# Shaping a Helical Minibinder for the Ribonuclease P Protein

The target is the protein component of bacterial ribonuclease P, which helps the enzyme's RNA subunit trim precursor transfer RNAs.

Target sequence: MLKTIDVTSHRLYKREKLRSVSAIDALFSHKPGIAGVMAFPVRAVWRLDGTRAGGTRFLVSVPKKRLRHAVDRVAMRRRIREAYRLHRAILPDTTTLPLDIAFIFVSDTLQPYRRIEDAVKKILSRISDSILKTTDADDAPSAD

Starting binder, a 69-residue minibinder: QEFDRKELEEFLEGLDDDEFDEVIDEAMDEYFDYYGGGDFNNFDVFNYSPFFYFFLQYLKEYAEKKRNQ

Structure prediction before any mutation:
Amino acid sequence: MLKTIDVTSHRLYKREKLRSVSAIDALFSHKPGIAGVMAFPVRAVWRLDGTRAGGTRFLVSVPKKRLRHAVDRVAMRRRIREAYRLHRAILPDTTTLPLDIAFIFVSDTLQPYRRIEDAVKKILSRISDSILKTTDADDAPSAD
Amino acid sequence: QEFDRKELEEFLEGLDDDEFDEVIDEAMDEYFDYYGGGDFNNFDVFNYSPFFYFFLQYLKEYAEKKRNQ
Repeated sequence: MLKTIDVTSHRLYKREKLRSVSAIDALFSHKPGIAGVMAFPVRAVWRLDGTRAGGTRFLVSVPKKRLRHAVDRVAMRRRIREAYRLHRAILPDTTTLPLDIAFIFVSDTLQPYRRIEDAVKKILSRISDSILKTTDADDAPSAD
Repeated sequence: QEFDRKELEEFLEGLDDDEFDEVIDEAMDEYFDYYGGGDFNNFDVFNYSPFFYFFLQYLKEYAEKKRNQ
């Protein structure tokens, strides 16, 4: 039986988990190179980590203050993760670009998958645009 | 009994998804409480130094709990 490509979603997804204490510290620090993107009901914080090899990693947070019931938090995390999995191709080369992303749910109510999907796609598009721009950096009015 | 940074890195890498989600969400909750919800539209309020402090505290507590099991 031939393998189609030895890049299974399951294995790639595990390697896409942002689980480093040092990386989390850096992502949530107040240092140059940290960027934010807001697309209600999701906000993202992201950075390129030029110190490592490897590809894009991410984490998802749905704070208990936003949704009190654990089943609801599980549902929103799953929707965000599924939207990422379906649309990660928007990002340039997720296997070799050392991009760290935190997705944070910021609504006080459950949100339908379509709303979550639209937000994640918008976030990924904005990150991709920022990375792929080869024009002069630092337009002060990066107007997001 | 005390965990250094490398021990915490290894411990974090070993958490399953539910355990990791709990640690992250608890830290994010305390951050929101500390800053009254924070202004996520302002990049300067993305100075999450207090978040990282809460994250380390919850991670250490969880690691101690497992060690003492």

All the structures and binding outcomes below are computed, not measured in a laboratory.

The site combines a greasy patch with a strongly basic rim. Target residues Val21, Ile24 and Phe28 lie on a helix, near Leu59 and Ile104 on strands. Around them sit Lys17, Arg19, Lys64, Lys65, Arg77 and Arg81, with one acidic residue, Asp25, among the helix residues.

The starting binder meets this surface with three helices. On its helix 1, Glu9 hydrogen-bonds to target Ser20 and Ser22, and Leu12 lies against target Arg19, Ser20 and Val21. Its helix 2 supplies acids, including Asp17, Asp21, Glu22 and Asp33, that form salt bridges with the basic rim, while Phe20, Ile24 and Met28 cover nonpolar surface. Its helix 3 places Phe51, Phe52 and Phe55 over the target helix.

Each variant below is compared with the parent, meaning the best design so far. As you read, try to guess each outcome from the chemistry of the edit.

## 1. p.Phe20His and p.Asp29Arg

Both edits fall on binder helix 2. Together they are predicted to destabilize the complex strongly, so the parent stays. In the parent, Phe20 rests against target Arg19, Ile24 and Leu59, while Asp29 touches Pro63 and Lys64 and hydrogen-bonds to the backbone of Lys64 and Lys65. The variant has no reliably modelled pose, so its new contacts cannot be read. Arginine puts positive charge beside two target lysines, a likely source of repulsion, but the pair cannot show how much each edit contributes.

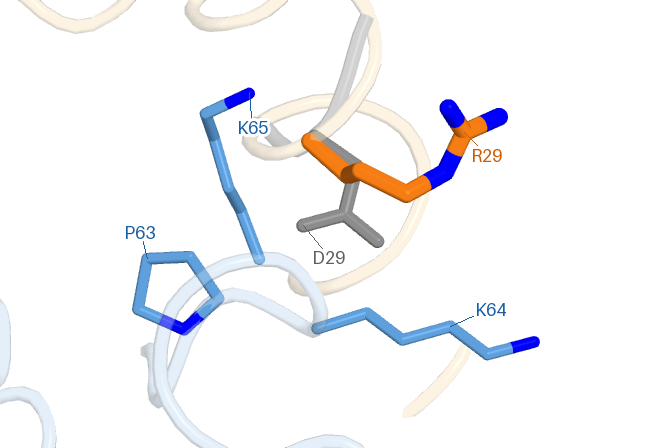
Close-up of p.Asp29Arg, with the old side chain in gray, the new one in orange and target residues Pro63, Lys64 and Lys65 in blue. Only one of the repeated predictions is pictured each time, with dashes for its possible hydrogen bonds; the text goes by what most predictions agree on, which may be fewer bonds.

## 2. p.Leu12Phe and p.Glu22Asp

One edit enlarges a nonpolar residue on binder helix 1; the other shortens an acid on helix 2. The pair is predicted to be neutral, and the parent is kept. Phe12 still reaches target Arg19 and Val21, giving up Ser20 and gaining Ile24. Asp22 preserves the salt bridge with target Lys64. Elsewhere, binder Glu9 and Arg5 lose some contacts while Asn47 and Tyr48 gain hydrogen bonds. The likely reason for the small effect is that each edit keeps the character of the residue it replaces, nonpolar in one case and acidic in the other.

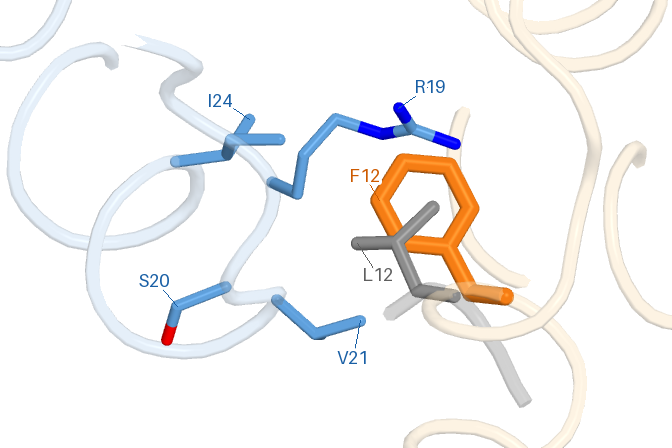
Close-up of p.Leu12Phe with target residues Arg19, Ser20, Val21 and Ile24.

## 3. p.Phe52Arg

This single edit exchanges an aromatic residue on binder helix 3 for a positively charged one. Predicted binding is improved, so p.Phe52Arg is carried forward and the variant becomes the parent. Phe52 had leaned on target Val21, Ile24 and Asp25. Arg52 gives up the first two but forms a salt bridge with Asp25, hydrogen-bonds to that residue's backbone, and also touches Phe28 and Ser29. Opposite charges probably explain the gain: arginine can pair with the acid, and phenylalanine cannot.

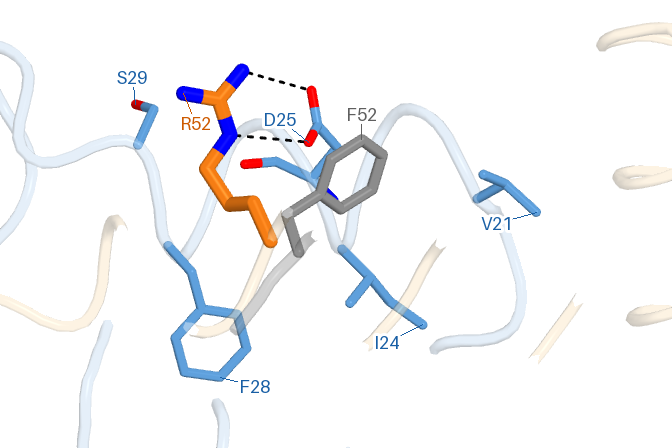
Close-up of p.Phe52Arg with target residues Val21, Ile24, Asp25, Phe28 and Ser29.

## 4. p.Asn41Ser and p.Phe46Lys

Both edits lie in the binder loop between helices 2 and 3. The variant scores level with the parent, which remains in place. Asn41 has no steady target contact, and Ser41 makes only faint ones with target Met38 and Arg43. At position 46, the parent's backbone hydrogen bond to target His30 gives way to side-chain contact between Lys46 and the same histidine. One contact replaces another, which may be why the net effect is small.

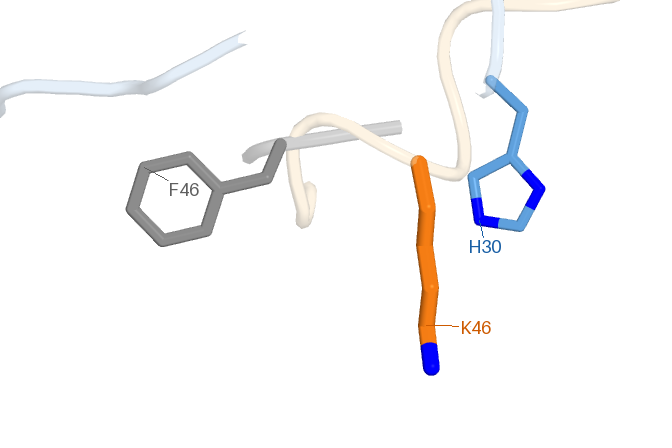
Close-up of p.Phe46Lys with target residue His30, the old binder laid onto the new pose.

## 5. p.Leu12Ala and p.Glu13Gln

Here two neighbors on binder helix 1 change: one loses most of its side chain, the other its charge. The variant is inferior by the score, and the parent is retained. Leu12 had covered target Arg19 and Val21; Ala12 keeps only a hydrogen bond from its own backbone to Arg19. Gln13 lies more firmly against Arg19 than Glu13 did. The small alanine probably leaves nonpolar surface uncovered, though the loss of an acid near an arginine could also matter, and the two effects are not separated.

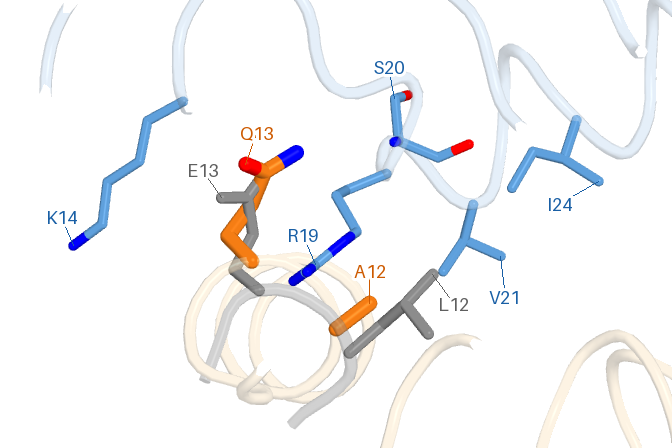
Close-up of p.Leu12Ala and p.Glu13Gln with target residues Lys14, Arg19, Ser20, Val21 and Ile24.

## 6. p.Leu15Ile and p.Ile24Val

Both edits swap one nonpolar residue for another, the first in the loop after binder helix 1 and the second on helix 2. Together they are predicted to be deleterious, so neither is adopted. Residue 15 keeps its backbone hydrogen bond to target Arg19. Val24, however, has only light contact with target Leu59 and Ser61, where Ile24 sat closely against Leu59. Binder Arg52 also loses its hydrogen bond to the backbone of Asp25. Valine's smaller size may weaken the fit, but the share due to Ile15 is unknown.

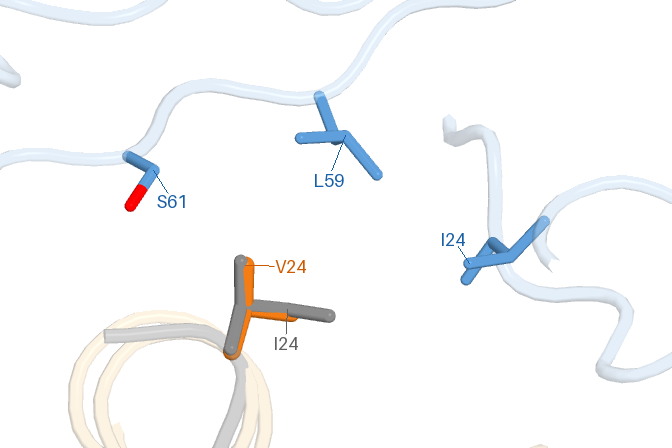
Close-up of p.Ile24Val with target residues Ile24, Leu59 and Ser61.

## 7. p.Leu56Tyr

This edit puts a larger, partly polar aromatic residue on binder helix 3. Predicted binding is unchanged, and the parent stands. Leu56 only grazes target Val21 and Asp25, whereas Tyr56 lies against both and adds a hydrogen bond to Asp25. The extra contacts would suggest a gain, so they do not explain the neutral result. A fuller contact list is not always a better prediction.

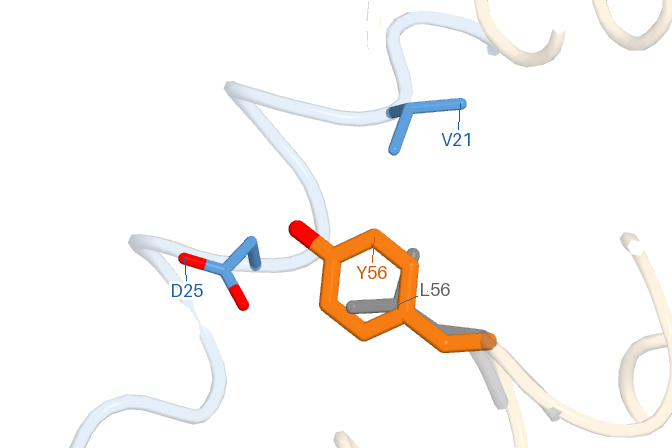
Close-up of p.Leu56Tyr with target residues Val21 and Asp25.

## 8. p.Phe46Lys and p.Arg52Phe

The loop edit at position 46 returns, now joined by a reversal at position 52 on binder helix 3. The variant scores far below the parent and is set aside. Phe52 touches target Val21 and Asp25 but has no salt bridge or hydrogen bond to Asp25, and binder Phe55 loses its contact with Val21. Lys46 meets His30 only lightly. Losing the charge pair with Asp25 is a probable contributor, although this variant alone cannot divide the effect between its edits.

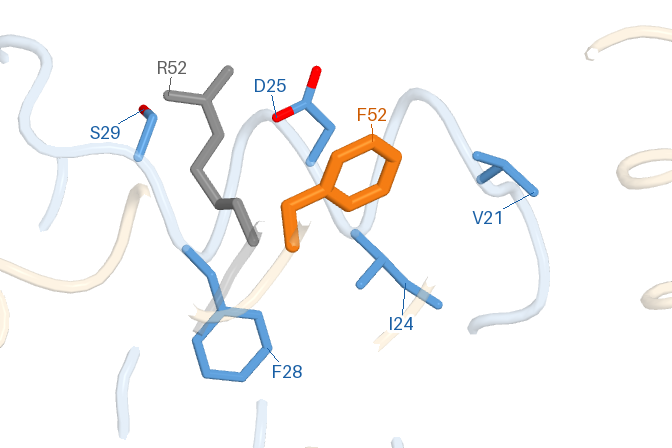
Close-up of p.Arg52Phe with target residues Val21, Ile24, Asp25, Phe28 and Ser29.

## 9. p.Glu30Leu and p.Phe32Met

Two edits on binder helix 2 replace an acid with a nonpolar residue and an aromatic side chain with a flexible one. The pair is predicted to stabilize the complex. Both edits are carried forward alongside p.Phe52Arg, giving a new parent. Residue 30 has no steady target contact before or after. Phe32 rests on target Pro63; Met32 does the same and also reaches Lys65. Methionine's flexibility may help it cover both residues, but the contribution of Leu30 remains open because the edits are not tested apart.

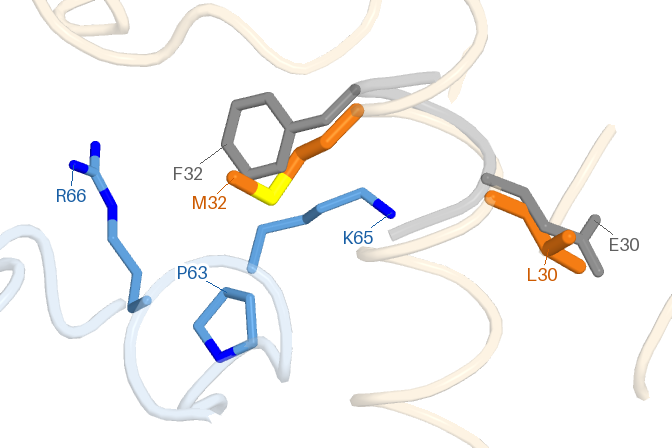
Close-up of p.Glu30Leu and p.Phe32Met with target residues Pro63, Lys65 and Arg66.

## 10. p.Leu8Val

A modest-looking edit shortens a nonpolar side chain on binder helix 1. It is predicted to destabilize the complex strongly, and the parent remains. Val8 actually sits closer against target Val21 than Leu8 does. Nearby, though, binder Glu9 loses its hydrogen bonds to the side chain and backbone of target Ser22. Arg5 gives up contact with Val21 and gains a salt bridge with Asp25. The smaller side chain may disturb its neighbors, but the listed contacts hardly account for so large a drop.

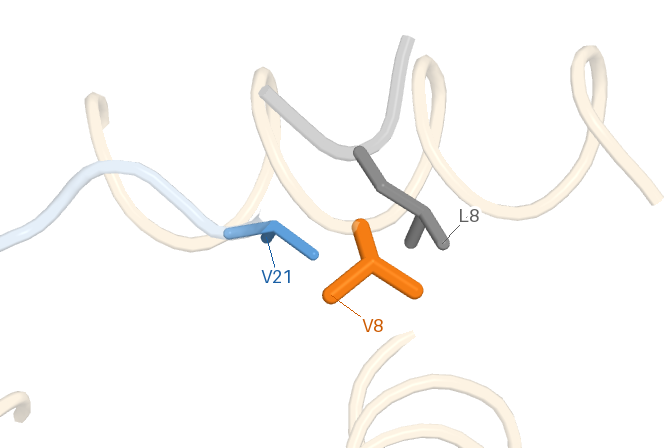
Close-up of p.Leu8Val with target residue Val21.

## 11. p.Phe43Val and p.Arg52Glu

The first edit trims an aromatic loop residue; the second reverses the charge at position 52 on binder helix 3. The outcome is a large predicted loss, and the parent is unchanged. Phe43 had only light contact with target Arg43, and Val43 has none that is steady. Glu52 stays near target Asp25, where acid now faces acid. Binder Glu9 also loses its hydrogen bonds to Ser20 and Ser22. Repulsion between like charges is a likely factor, with any part played by Val43 unresolved.

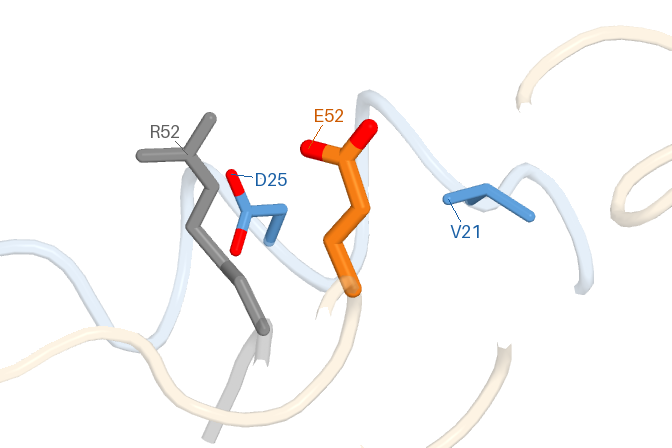
Close-up of p.Arg52Glu with target residues Val21 and Asp25, the old binder laid onto the new pose.

## 12. p.Leu15Asp

In the loop after binder helix 1, a nonpolar residue becomes an acid. The variant scores far below the parent, which is kept. In the parent, residue 15 hydrogen-bonds to target Arg19 through its backbone, so the contacts do not show what the leucine side chain contributes. The variant lacks a trustworthy modelled pose. An acid near an arginine might look attractive, yet the prediction is poor; perhaps this position does not tolerate a charged side chain.

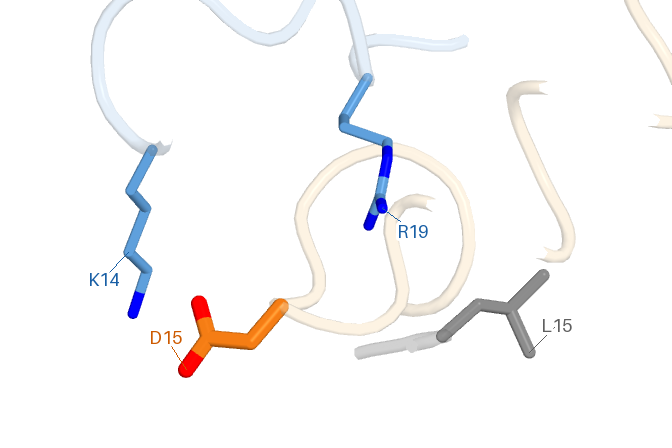
Close-up of p.Leu15Asp with target residues Lys14 and Arg19, the variant laid onto the earlier design's pose.

## 13. p.Arg52Phe

This edit alone restores the starting residue at position 52 on binder helix 3, within the current parent. Predicted binding is reduced, and Arg52 stays. Phe52 regains contact with target Val21 and Ile24 and still touches Asp25, but the salt bridge and hydrogen bond to Asp25 disappear, as do the contacts with Phe28 and Ser29. The result mirrors the earlier exchange in the opposite direction, supporting the inference that positive charge suits this spot.

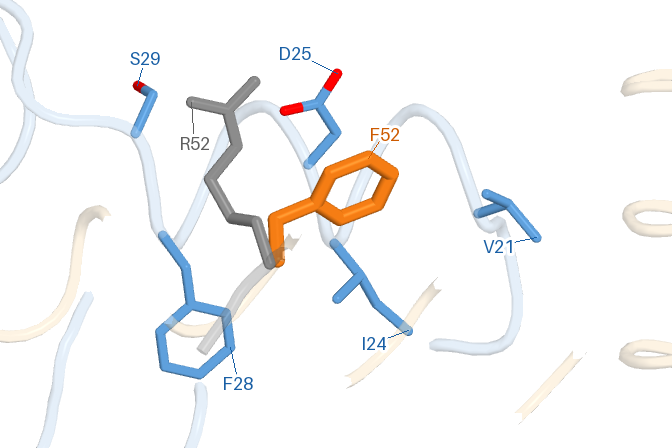
Close-up of p.Arg52Phe with target residues Val21, Ile24, Asp25, Phe28 and Ser29.

## 14. p.Asp44Tyr

A loop acid on the binder gives way to a large aromatic residue. The edit is predicted to be neutral, so the parent is not replaced. Both Asp44 and Tyr44 make only slight contact with target Arg43. With so little interaction on either side of the exchange, a small effect is unsurprising, even though the charge changes.

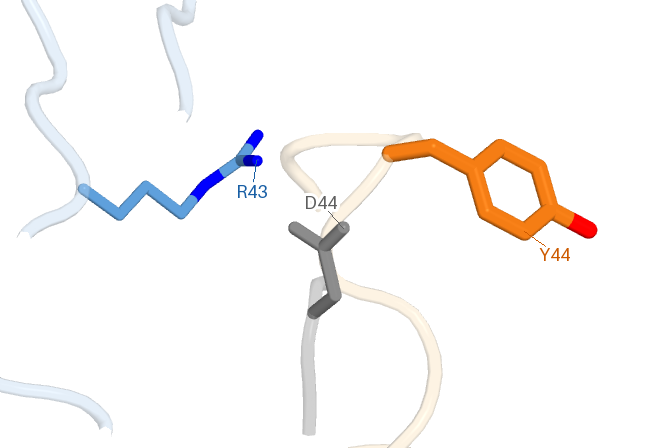
Close-up of p.Asp44Tyr with target residue Arg43, the old binder laid onto the new pose.

## 15. p.Tyr48Trp

One aromatic residue replaces another in the binder loop just before helix 3. The variant and the parent score about equally, and the parent is retained. Tyr48 touches target Phe28, Arg43, Val45 and Ile104; Trp48 keeps Phe28 and Ile104 but loses the other two. Keeping a broad aromatic surface against the nonpolar residues may offset that loss.

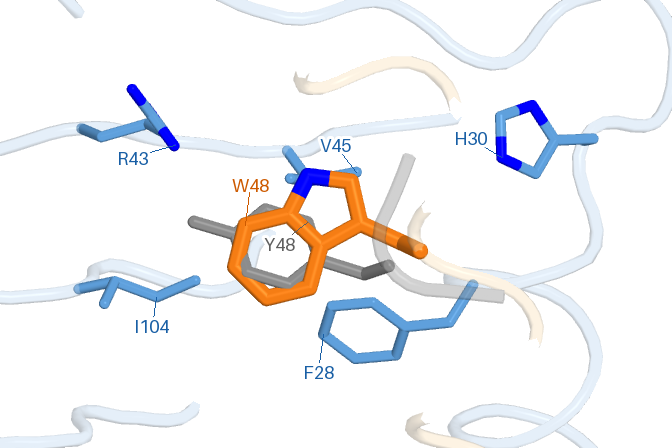
Close-up of p.Tyr48Trp with target residues Phe28, His30, Arg43, Val45 and Ile104.

## 16. p.Leu8Asn and p.Leu56Val

One edit makes a helix 1 residue polar, and the other shortens a nonpolar residue on helix 3. Together they are predicted to be strongly deleterious, and the parent stays. Asn8 and Val56 both have slight contact with target Val21, while the light touch of residue 56 on Asp25 is gone. Binder Arg5 loses Val21, and Tyr48 loses Arg43 and Val45. A polar residue in place of leucine may suit this greasy area poorly, but the effects of the two edits cannot be separated.

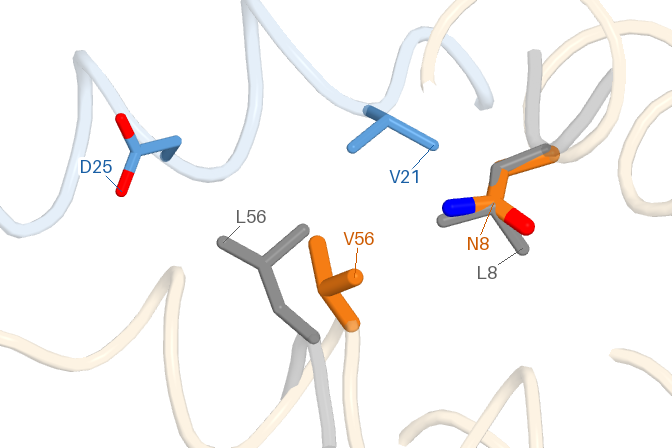
Close-up of p.Leu8Asn and p.Leu56Val with target residues Val21 and Asp25.

## The best design

The overall best is the parent established by p.Glu30Leu and p.Phe32Met, which also carries p.Phe52Arg. It scores far above the starting design, with a confidently modelled interface.

Final binder sequence: QEFDRKELEEFLEGLDDDEFDEVIDEAMDLYMDYYGGGDFNNFDVFNYSPFRYFFLQYLKEYAEKKRNQ

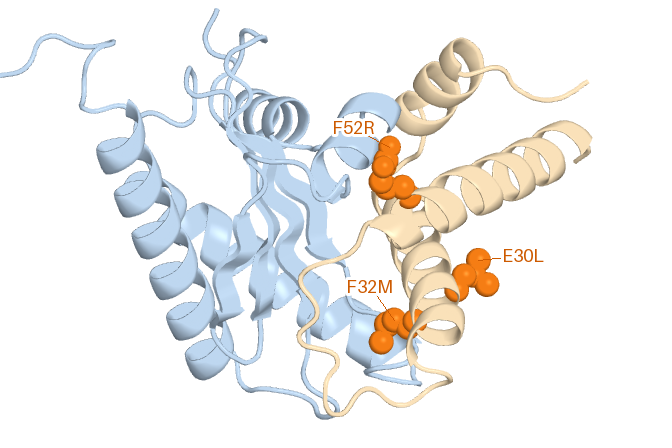
The whole final complex, with the target in pale blue, the binder in pale orange and the side chains that differ from the start as orange spheres.

## What this target wants from a binder

The clearest lesson is at binder position 52. Beside target Asp25, the predictions favor arginine over phenylalanine in both directions of the exchange, and glutamate does badly in a paired variant. Positive charge belongs here; an acid should be avoided.

Elsewhere the rim is basic, and the best design answers it with acids: Asp17, Asp21, Glu22, Glu26, Asp29 and Asp33 all contact target lysines or arginines. Aspartate appears tolerated at 22, though only in a paired test. Arginine at 29 appears in a variant that fares very poorly, so adding positive charge there looks risky.

The greasy patch calls for well-sized nonpolar side chains. The predictions favor leucine over valine at position 8. At 12, phenylalanine is tolerated and alanine accompanies a loss; at 24, valine does too. These last results come from paired edits and remain tentative. Position 15 should stay nonpolar, since aspartate alone is strongly disfavored, and even isoleucine appears in a weaker pair. Methionine at 32, together with leucine at 30, is favored as a pair.

Some positions look more forgiving: 44 accepts tyrosine, 48 accepts tryptophan and 56 accepts tyrosine, each with no predicted gain. Effort is better spent on matching charge near Asp25 and the basic rim, and on keeping the nonpolar contacts well filled.